Tuning a nanobody against the HTRA4 PDZ domain

The target is the PDZ domain of the mouse serine protease HTRA4. The site spans a helix and its neighboring strands and loops, where hydrophobic and aromatic side chains lie among acidic and polar ones. The binder is a nanobody of 120 residues. All structures and binding effects here are computed predictions, not measurements.

Target sequence: KAPLQKKYLGLRMLPLTLNLLQEMKRQDPEFPDVSSGVFVYEVIQGSAAASSGLRDHDVIVSINGQPVTTTTDVIEAVKDNDFLSIIVLRGSQ

Starting nanobody: QVQLVESGGALVQPGGSLRLSCAASGRTDGIIYMRWYRQAPGKEREWVAYIWLVSGKILYEDSVKGRFTISRDDARNTVYLQMNSLKPEDTAVYYCAAMYVEGDYYYNYWGQGTQVTVSS

The two are predicted to dock like this:
């Protein structure tokens, strides 16, 4: 028997494609200059992610020393580990 | 599956005000940010204002800062652009756009545009 929902990290996210990077840089020239990663477009209030200091518009680049490029990478890291060391890039805002 | 309809464009005198509306319909639950662009005759489309619907983050292009205000009515799935202290150079077709996310993919939708003319 498995829980029906395991998204209590509290993130809504997209893979950071070149097109998405260009879109974000158009509106914010200080958006991180990174070629890959996972863009966080929402951090749910009251969640573990919010408590850990993740913010809307962060780009997750690695978890526990491993590069991440897809939302699946993030989901599997959360599922497989009790403790997460998350490295993000954050623009000026 | 998302449709955007702009309204509120009109002819106004310099110094006047207008409020534009962008109403979203269809599958609106996936819209994560909305924005206004404008295109003056003979010019390229330029951004005006962005609003992120979850975080509430708002950005303005420098030439409209302090004069234009973007806001939203979540109950009506509508974003507004309040334009004050209008100048002839604000004359343009104003377009609304929305980014919709489903799974790992995103899509941009555009409205038809609404004409704003600032002239005496």
């Amino acid at each position: 028997k498995a829980p029906l929902q395991k998204k209590y990290l509290g993130l809504r996210m997209l893979p950071l494609t070149l097109n998405l990077l260009q879109e974000m840089k158009r509106q914010d020239p200080e958006f991180p200059d990174v070629s890959s990663g996972v863009f966080v477009y929402e951090v749910i209030q009251g969640s573990a992610a919010a408590s850990s200091g993740l913010r809307d518009h962060d780009v997750i680049v690695s978890i526990n020393g491993q590069p991440v490029t897809t939302t699946t990478d993030v989901i599997e890291a959360v599922k497989d580990n009790d403790f997460l060391s998350i490295i993000v890039l954050r623009g000026s805002q | 599956q998302v449709q955007l309809v702009e309204s509120g464009g009109a002819l106004v005198q310099p110094g006047g005000s207008l409020r534009l509306s962008c109403a979203a319909s269809g599958r609106t639950d996936g819209i994560i940010y909305m924005r206004w662009y404008r295109q003056a005759p003979g010019k390229e489309r330029e951004w005006v204002a962005y609003i992120w619907l979850v975080s509430g983050k708002i950005l303005y292009e420098d030439s409209v800062k302090g004069r234009f205000t973007i806001s939203r009515d979540d109950a009506r799935n509508t974003v507004y652009l309040q334009m004050n202290s209008l100048k002839p150079e604000d004359t343009a077709v104003y377009y609304c756009a929305a980014m919709y996310v489903e799974g790992d993919y995103y899509y941009n939708y555009w409205g038809q545009g609404t004409q704003v003319t600032v002239s005496s």

Numbering runs sequentially along each chain rather than by an antibody scheme. All three of the nanobody's binding loops start out in contact: CDR1 meets the target's Glu23 and Tyr41, CDR2 covers its Met24, Phe39 and His57, and CDR3 lies along its Leu14 and Leu20. Each variant makes swaps in the best nanobody so far, the working design, and is compared with it.

The first swap is Val54Gly in CDR2, where valine rests against the target's Glu42. In this binder, it is predicted to improve binding, and it enters the working design. Glycine only grazes Glu42. Elsewhere, binder Lys57 gains a hydrogen bond to the backbone of target Gln93, while binder Tyr106 loses one to target Asn19. Glycine may let the loop settle more comfortably.

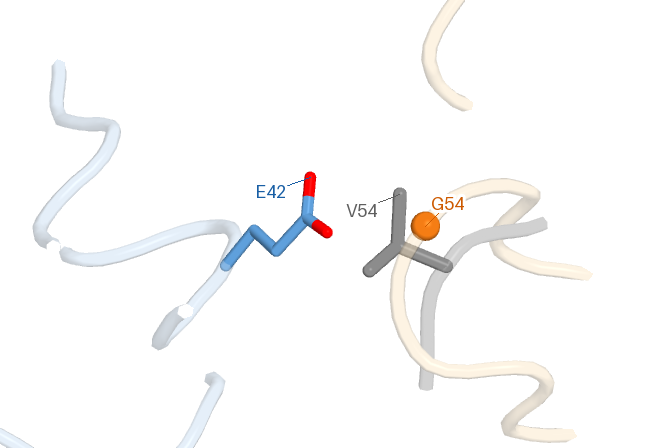
Val54Gly beside target Glu42, with the old side chain in gray, the new in orange and the target in blue. Here and below, any dashes link polar atoms that lie close in one sampled model; some don't hold up in repeat predictions, and the text doesn't count them.

Trp52Phe + Tyr106Glu changes two aromatics. Trp52 in CDR2 touches target Met24, Phe39, Tyr41 and His57, while Tyr106 in CDR3 lies against target Leu14 and Leu20 and hydrogen bonds to the latter's backbone. Predicted affinity falls sharply, and the pair is dropped. No reliable bound structure emerges. Lost aromatic surface is a plausible cause, but either swap could be responsible.

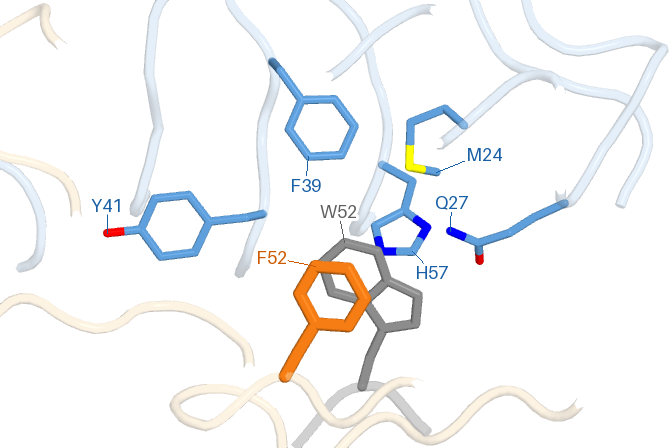
Trp52Phe among target Met24, Gln27, Phe39, Tyr41 and His57.

Tyr33Leu replaces a CDR1 tyrosine that touches and hydrogen bonds to target Gln27. After this swap, the nanobody is expected to bind about as before, so tyrosine stays. Leucine only brushes Gln27, and the bond from binder Lys57 to target Gln93 disappears, suggesting that neither hydrogen bond is essential.

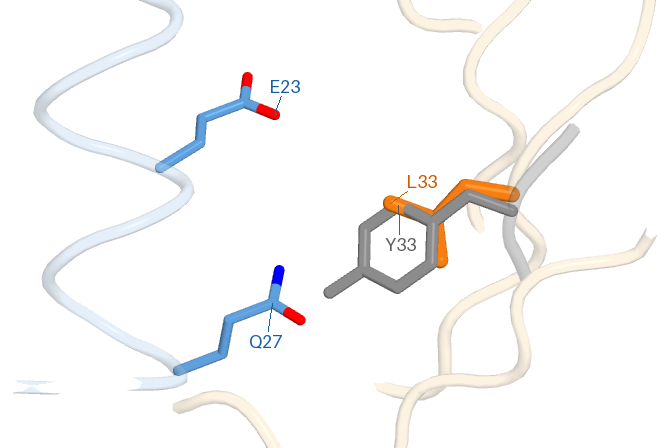
Tyr33Leu near target Glu23 and Gln27.

Lys57Ser shortens the CDR2 lysine that leans on target His57 and bonds to target Gln93. The calculations indicate that it is roughly neutral toward complex formation, and it is not kept. Serine makes no lasting contact, so the lysine's contacts seem to add little here.

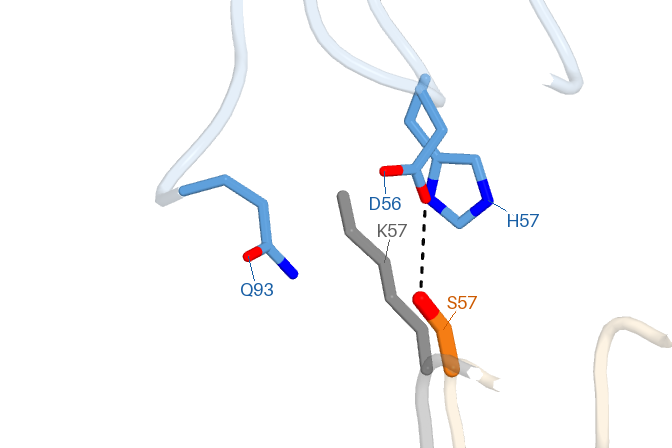
Lys57Ser with target Asp56, His57 and Gln93.

Leu59Gln + Asn108Asp alters a CDR2 leucine lying against target Gln27 and a CDR3 asparagine that skims target Glu23. Against the working design, the variant ranks about equally for predicted binding and is set aside. Neither new residue holds a contact, and binder Val101 loses target Leu14. These losses appear tolerable.

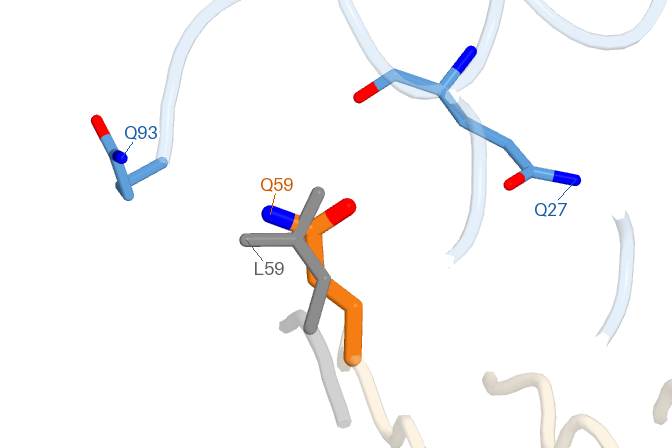
Leu59Gln near target Gln27 and Gln93.

Gly103Tyr adds a ring to CDR3 where glycine scarcely reaches target Leu14. The prediction classes it as essentially affinity-neutral, and glycine stays. The tyrosine meets Lys1 at the end of the target chain, probably too mobile a partner to offer much.

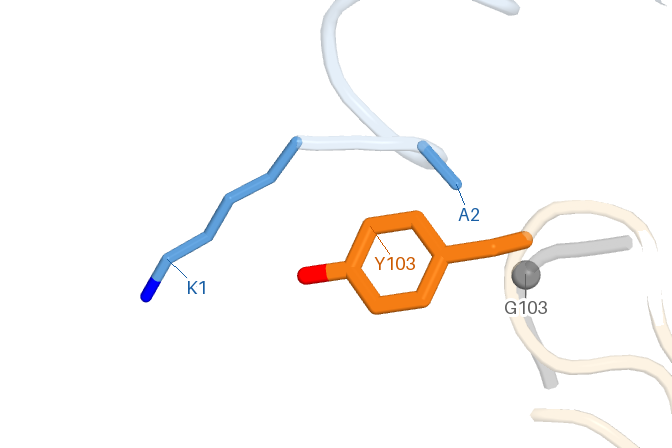
Gly103Tyr beside target Lys1 and Ala2.

Ile32Lys puts a charge in CDR1 where isoleucine sits against target Tyr41. It has little computed effect on binding and is not adopted. Lysine still touches Tyr41 but comes near the target's positively charged Arg12. Its hydrocarbon stem may stand in for isoleucine well enough to make the like charges tolerable.

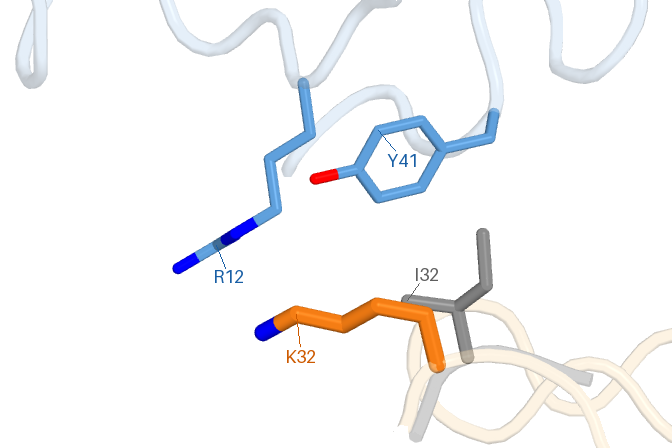
Ile32Lys with target Arg12 and Tyr41.

Ile32Gln + Val101Trp changes that same isoleucine along with a CDR3 valine that contacts target Leu14 and Tyr41. Modeled affinity drops steeply, and the working design stands. There is no trustworthy bound structure to inspect. Tryptophan may be too bulky for the valine's space, although the polar glutamine could also contribute.

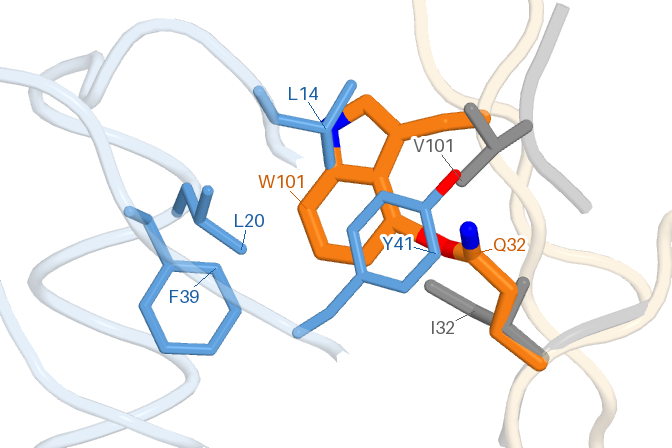
Ile32Gln + Val101Trp laid onto the earlier design's pose, with target Leu14, Leu20, Phe39 and Tyr41.

Tyr33Asn trades the tyrosine bonded to target Gln27 for a small amide. Afterward, the nanobody is predicted to bind much as it did, and the swap is left out. Asparagine has no stable contact, and binder Lys57 again loses its bond to target Gln93. Position 33 apparently does not need a ring.

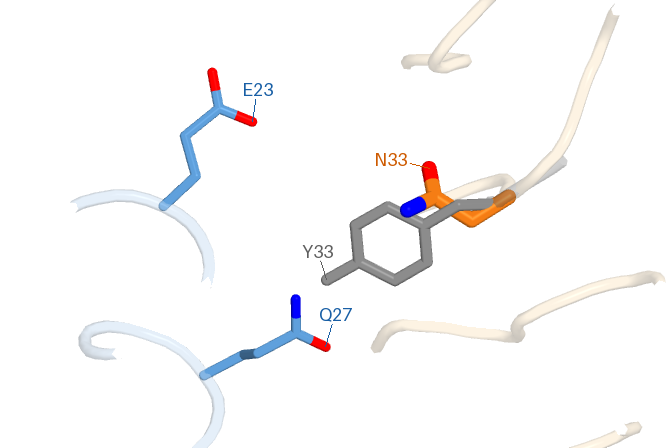
Tyr33Asn near target Glu23 and Gln27.

Tyr33Leu + Ser55Ile replaces that tyrosine again, together with a CDR2 serine touching target Asp56. The calculations indicate that the pair favors complex formation, and both swaps join the working design. Leu33 only grazes the target helix, but Ile55 spreads across target Glu42, Asp56 and His57, and binder Trp52 gains contact with target Gln27. Since Tyr33Leu alone is neutral, Ile55 probably supplies the gain. Even charged residues have carbon-rich stretches that a nonpolar side chain can cover.

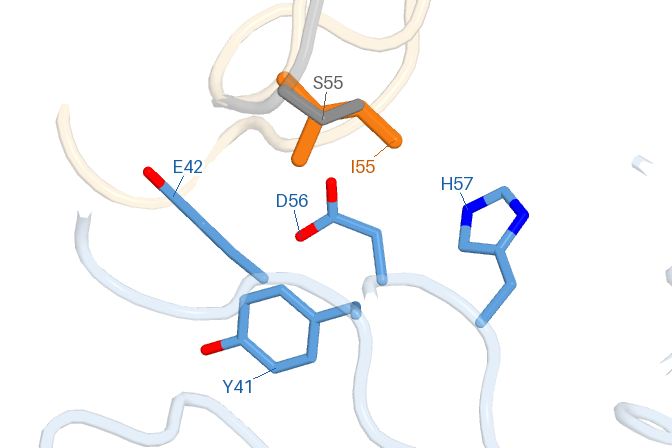
Ser55Ile among target Tyr41, Glu42, Asp56 and His57.

Arg35Tyr + Ile55Ala replaces a CDR1 arginine that forms a salt bridge with target Glu23 and trims the new isoleucine. Compared with the working design, the variant ranks lower for predicted binding and is discarded. Tyrosine finds no steady partner and alanine hardly reaches target Glu42 and Asp56, though binder Lys57 gains a hydrogen bond to target His57. The lost salt bridge, the lost packing or both could explain the decline.

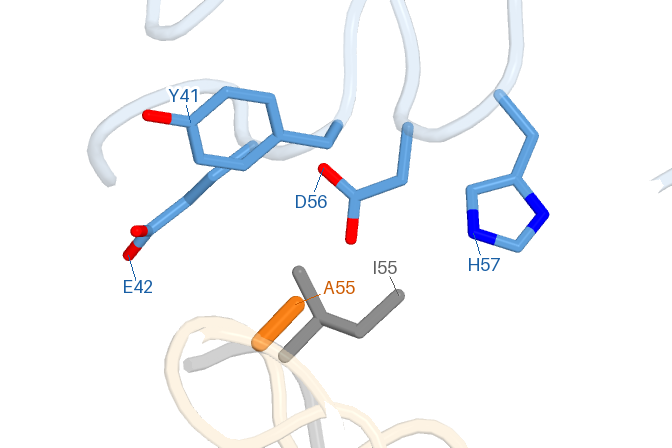
Ile55Ala with target Tyr41, Glu42, Asp56 and His57.

Trp52Ser + Gly103Tyr changes the glycine near target Leu14 and the tryptophan, which now covers target Met24, Phe39 and His57 and hydrogen bonds to Gln27. The pair is classed as strongly affinity-reducing in the prediction and is dropped. No convincing complex forms in the model. Gly103Tyr was neutral earlier, which points to the missing tryptophan.

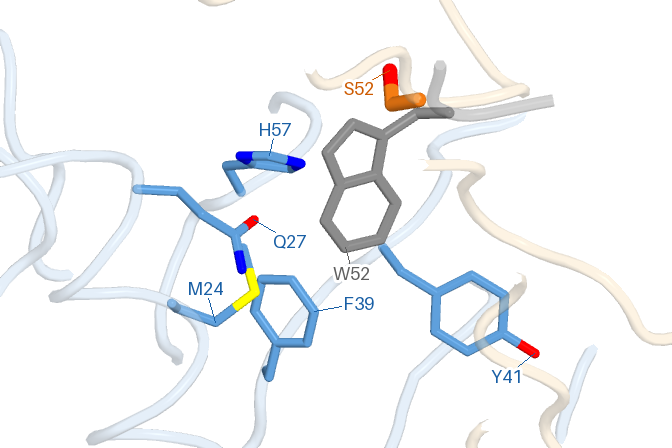
Trp52Ser among target Met24, Gln27, Phe39, Tyr41 and His57.

Asn108Asp comes alone this time, at a position that now has no regular target contact. It is predicted to leave binding about unchanged and is not kept. Aspartate also stays clear of the target, which likely explains the result, although binder Met99 picks up contact with target Leu20.

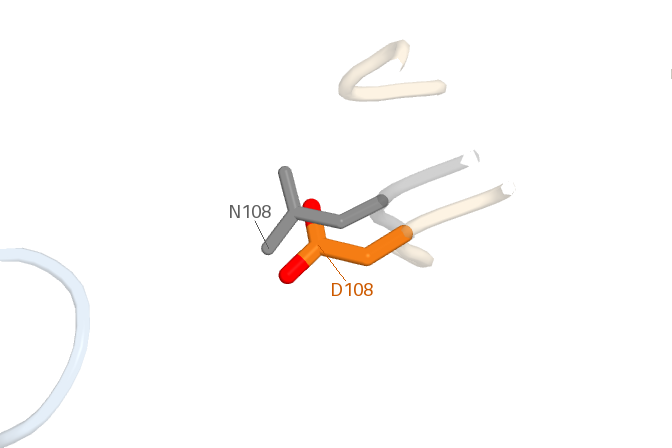
Asn108Asp, with no target residue close enough to draw.

Leu33Asn + Asp104Met alters the leucine skimming target Glu23 and Gln27, and a CDR3 aspartate that touches target Pro15 and hydrogen bonds to target Thr71. Computed affinity falls far, so neither swap is retained. The model cannot place the binder with confidence. Asparagine was tolerated at position 33 before, so suspicion falls on methionine, which is poorly suited to replace the aspartate's hydrogen bond.

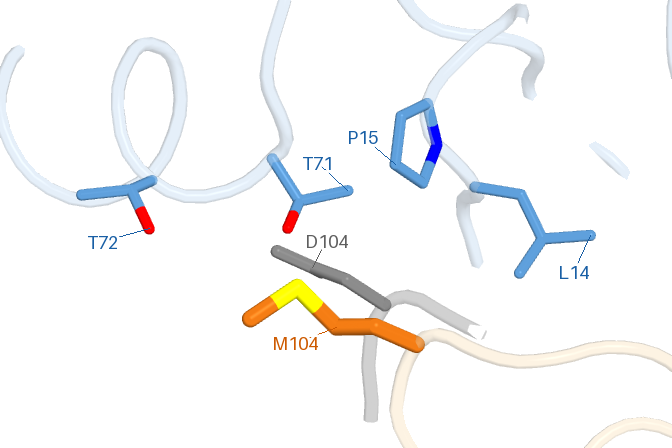
Asp104Met with target Leu14, Pro15, Thr71 and Thr72.

Gly54Val + Ile55Ser restores the starting residues where CDR2 faces target Glu42, Asp56 and His57. With these swaps, the nanobody is expected to bind more loosely, and the working design is unchanged. Valine regains Glu42, but serine holds only Asp56. Other contacts shift too, with binder Tyr106 leaving target Leu14. The result fits the earlier gains at these positions without separating their shares.

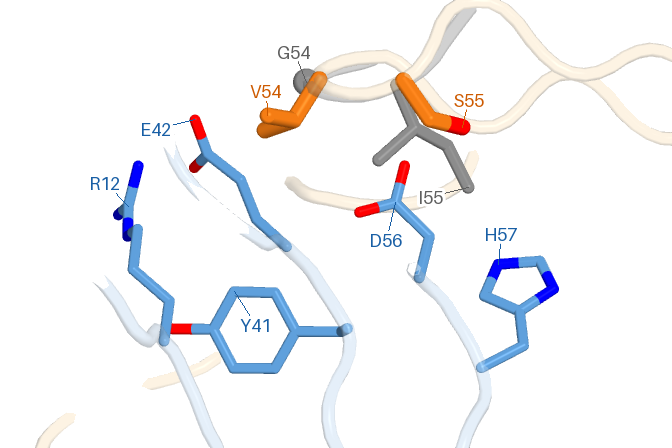
Gly54Val + Ile55Ser near target Arg12, Tyr41, Glu42, Asp56 and His57.

Lys57Asn + Leu59His changes CDR2 residues that rest on target Gln93 and Gln27, respectively. The calculations indicate that it strongly disfavors complex formation, and it is rejected. Asparagine just brushes target His57, and histidine just brushes Gln27. Earlier swaps at these positions shed contacts without penalty, so the contacts do not explain a loss this large.

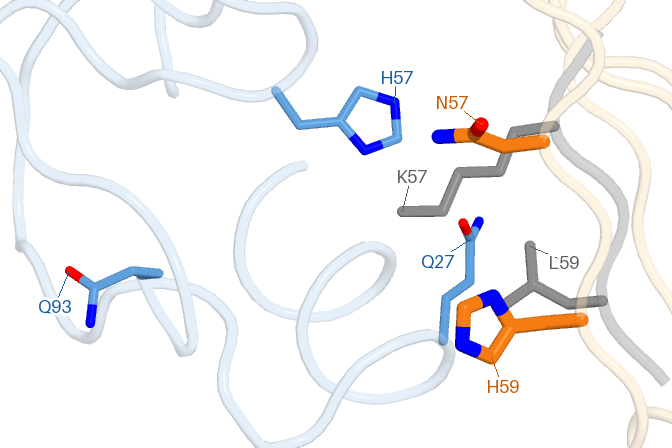
Lys57Asn + Leu59His with target Gln27, His57 and Gln93.

Met99Ile replaces a CDR3 methionine in light contact with target Leu20 and Glu23. Set against the working design, it ranks lower for modeled binding, so methionine stays. Isoleucine makes no lasting contact, while binder Trp47 reaches target Arg26 and binder Tyr50 bonds to target Glu23. The shorter, branched side chain may fit poorly in the loop as it stands.

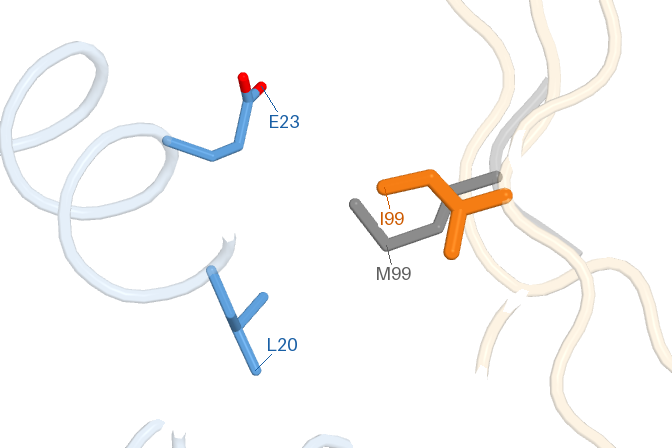
Met99Ile near target Leu20 and Glu23.

Trp52Asn changes only the tryptophan spanning target Met24, Gln27, Phe39 and His57. Its predicted class is strongly affinity-reducing, and it is discarded. Again no dependable complex emerges, and here the loss traces to position 52 alone. A small amide presumably cannot cover the surface that the broad indole ring does.

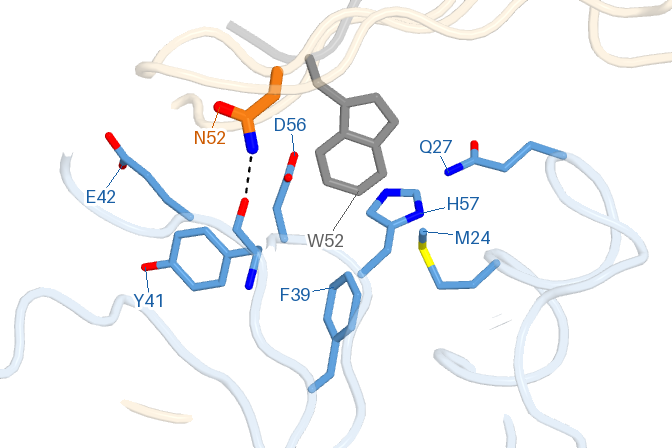
Trp52Asn among target residues including Met24, Gln27, Phe39 and His57.

Met99Ile + Tyr106Asp repeats the methionine swap and replaces the tyrosine that lies on target Leu14 and Leu20 and bonds to the Leu20 backbone. Introduced together, they are predicted to improve binding, and both are carried forward. Asp106 hydrogen bonds to target Thr17, and Ile99 now nestles against target Asn19 and Leu20. Binder Leu33, Arg35 and framework Tyr37 gain contacts with target Glu23, while binder Asp104 loses some packing against target Thr71. Because Met99Ile alone is unfavorable, the smaller aspartate may let the helix sit closer and bring isoleucine within reach. Tyr106Asp is untested alone, so whether it needs Ile99 is unknown.

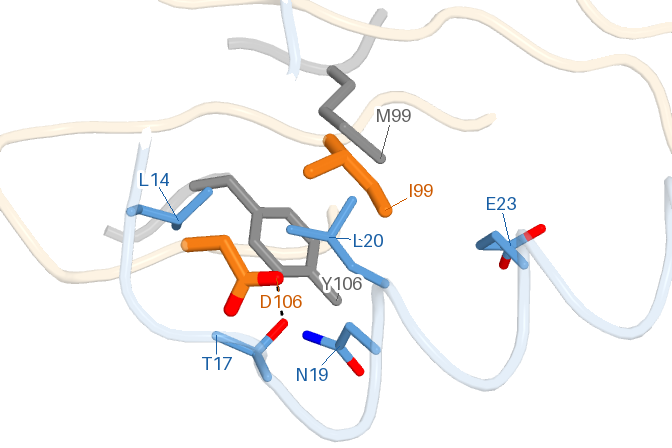
Met99Ile + Tyr106Asp with target Leu14, Thr17, Asn19, Leu20 and Glu23.

The best design overall carries Tyr33Leu + Val54Gly + Ser55Ile + Met99Ile + Tyr106Asp. It ranks far above the start for predicted binding, and its interface is modeled with confidence.

Final nanobody: QVQLVESGGALVQPGGSLRLSCAASGRTDGIILMRWYRQAPGKEREWVAYIWLGIGKILYEDSVKGRFTISRDDARNTVYLQMNSLKPEDTAVYYCAAIYVEGDYDYNYWGQGTQVTVSS

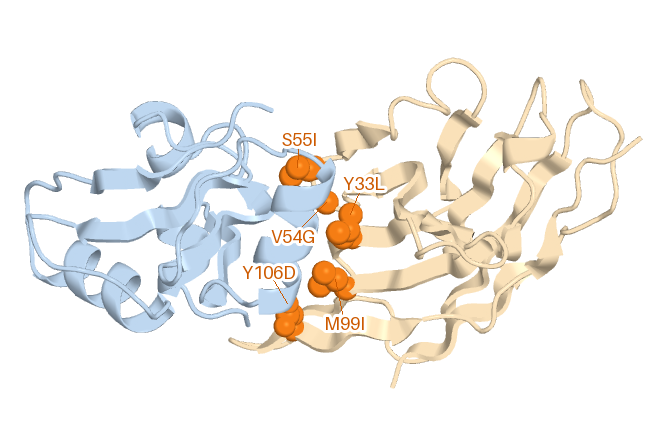
The final complex, with the target in pale blue, the binder in pale orange and side chains that differ from the start as orange spheres.

The predictions most clearly favor tryptophan at binder position 52, over the target's Met24, Phe39 and His57. Beside it, they favor glycine at 54 and a sizable nonpolar residue such as isoleucine at 55, across target Glu42, Asp56 and His57. In CDR3, they favor isoleucine at 99 paired with aspartate at 106, meeting target Leu20 and Thr17. Evidence from double swaps also supports keeping arginine at 35 for target Glu23, a compact valine at 101 for target Leu14 and Tyr41, and aspartate at 104 for target Thr71.

Binder positions 33, 103 and 108 look more forgiving. The changes to avoid, as modeled, are shrinking Trp52, introducing Ile99 while Tyr106 remains, and combining Gln32 with Trp101 or Asn57 with His59.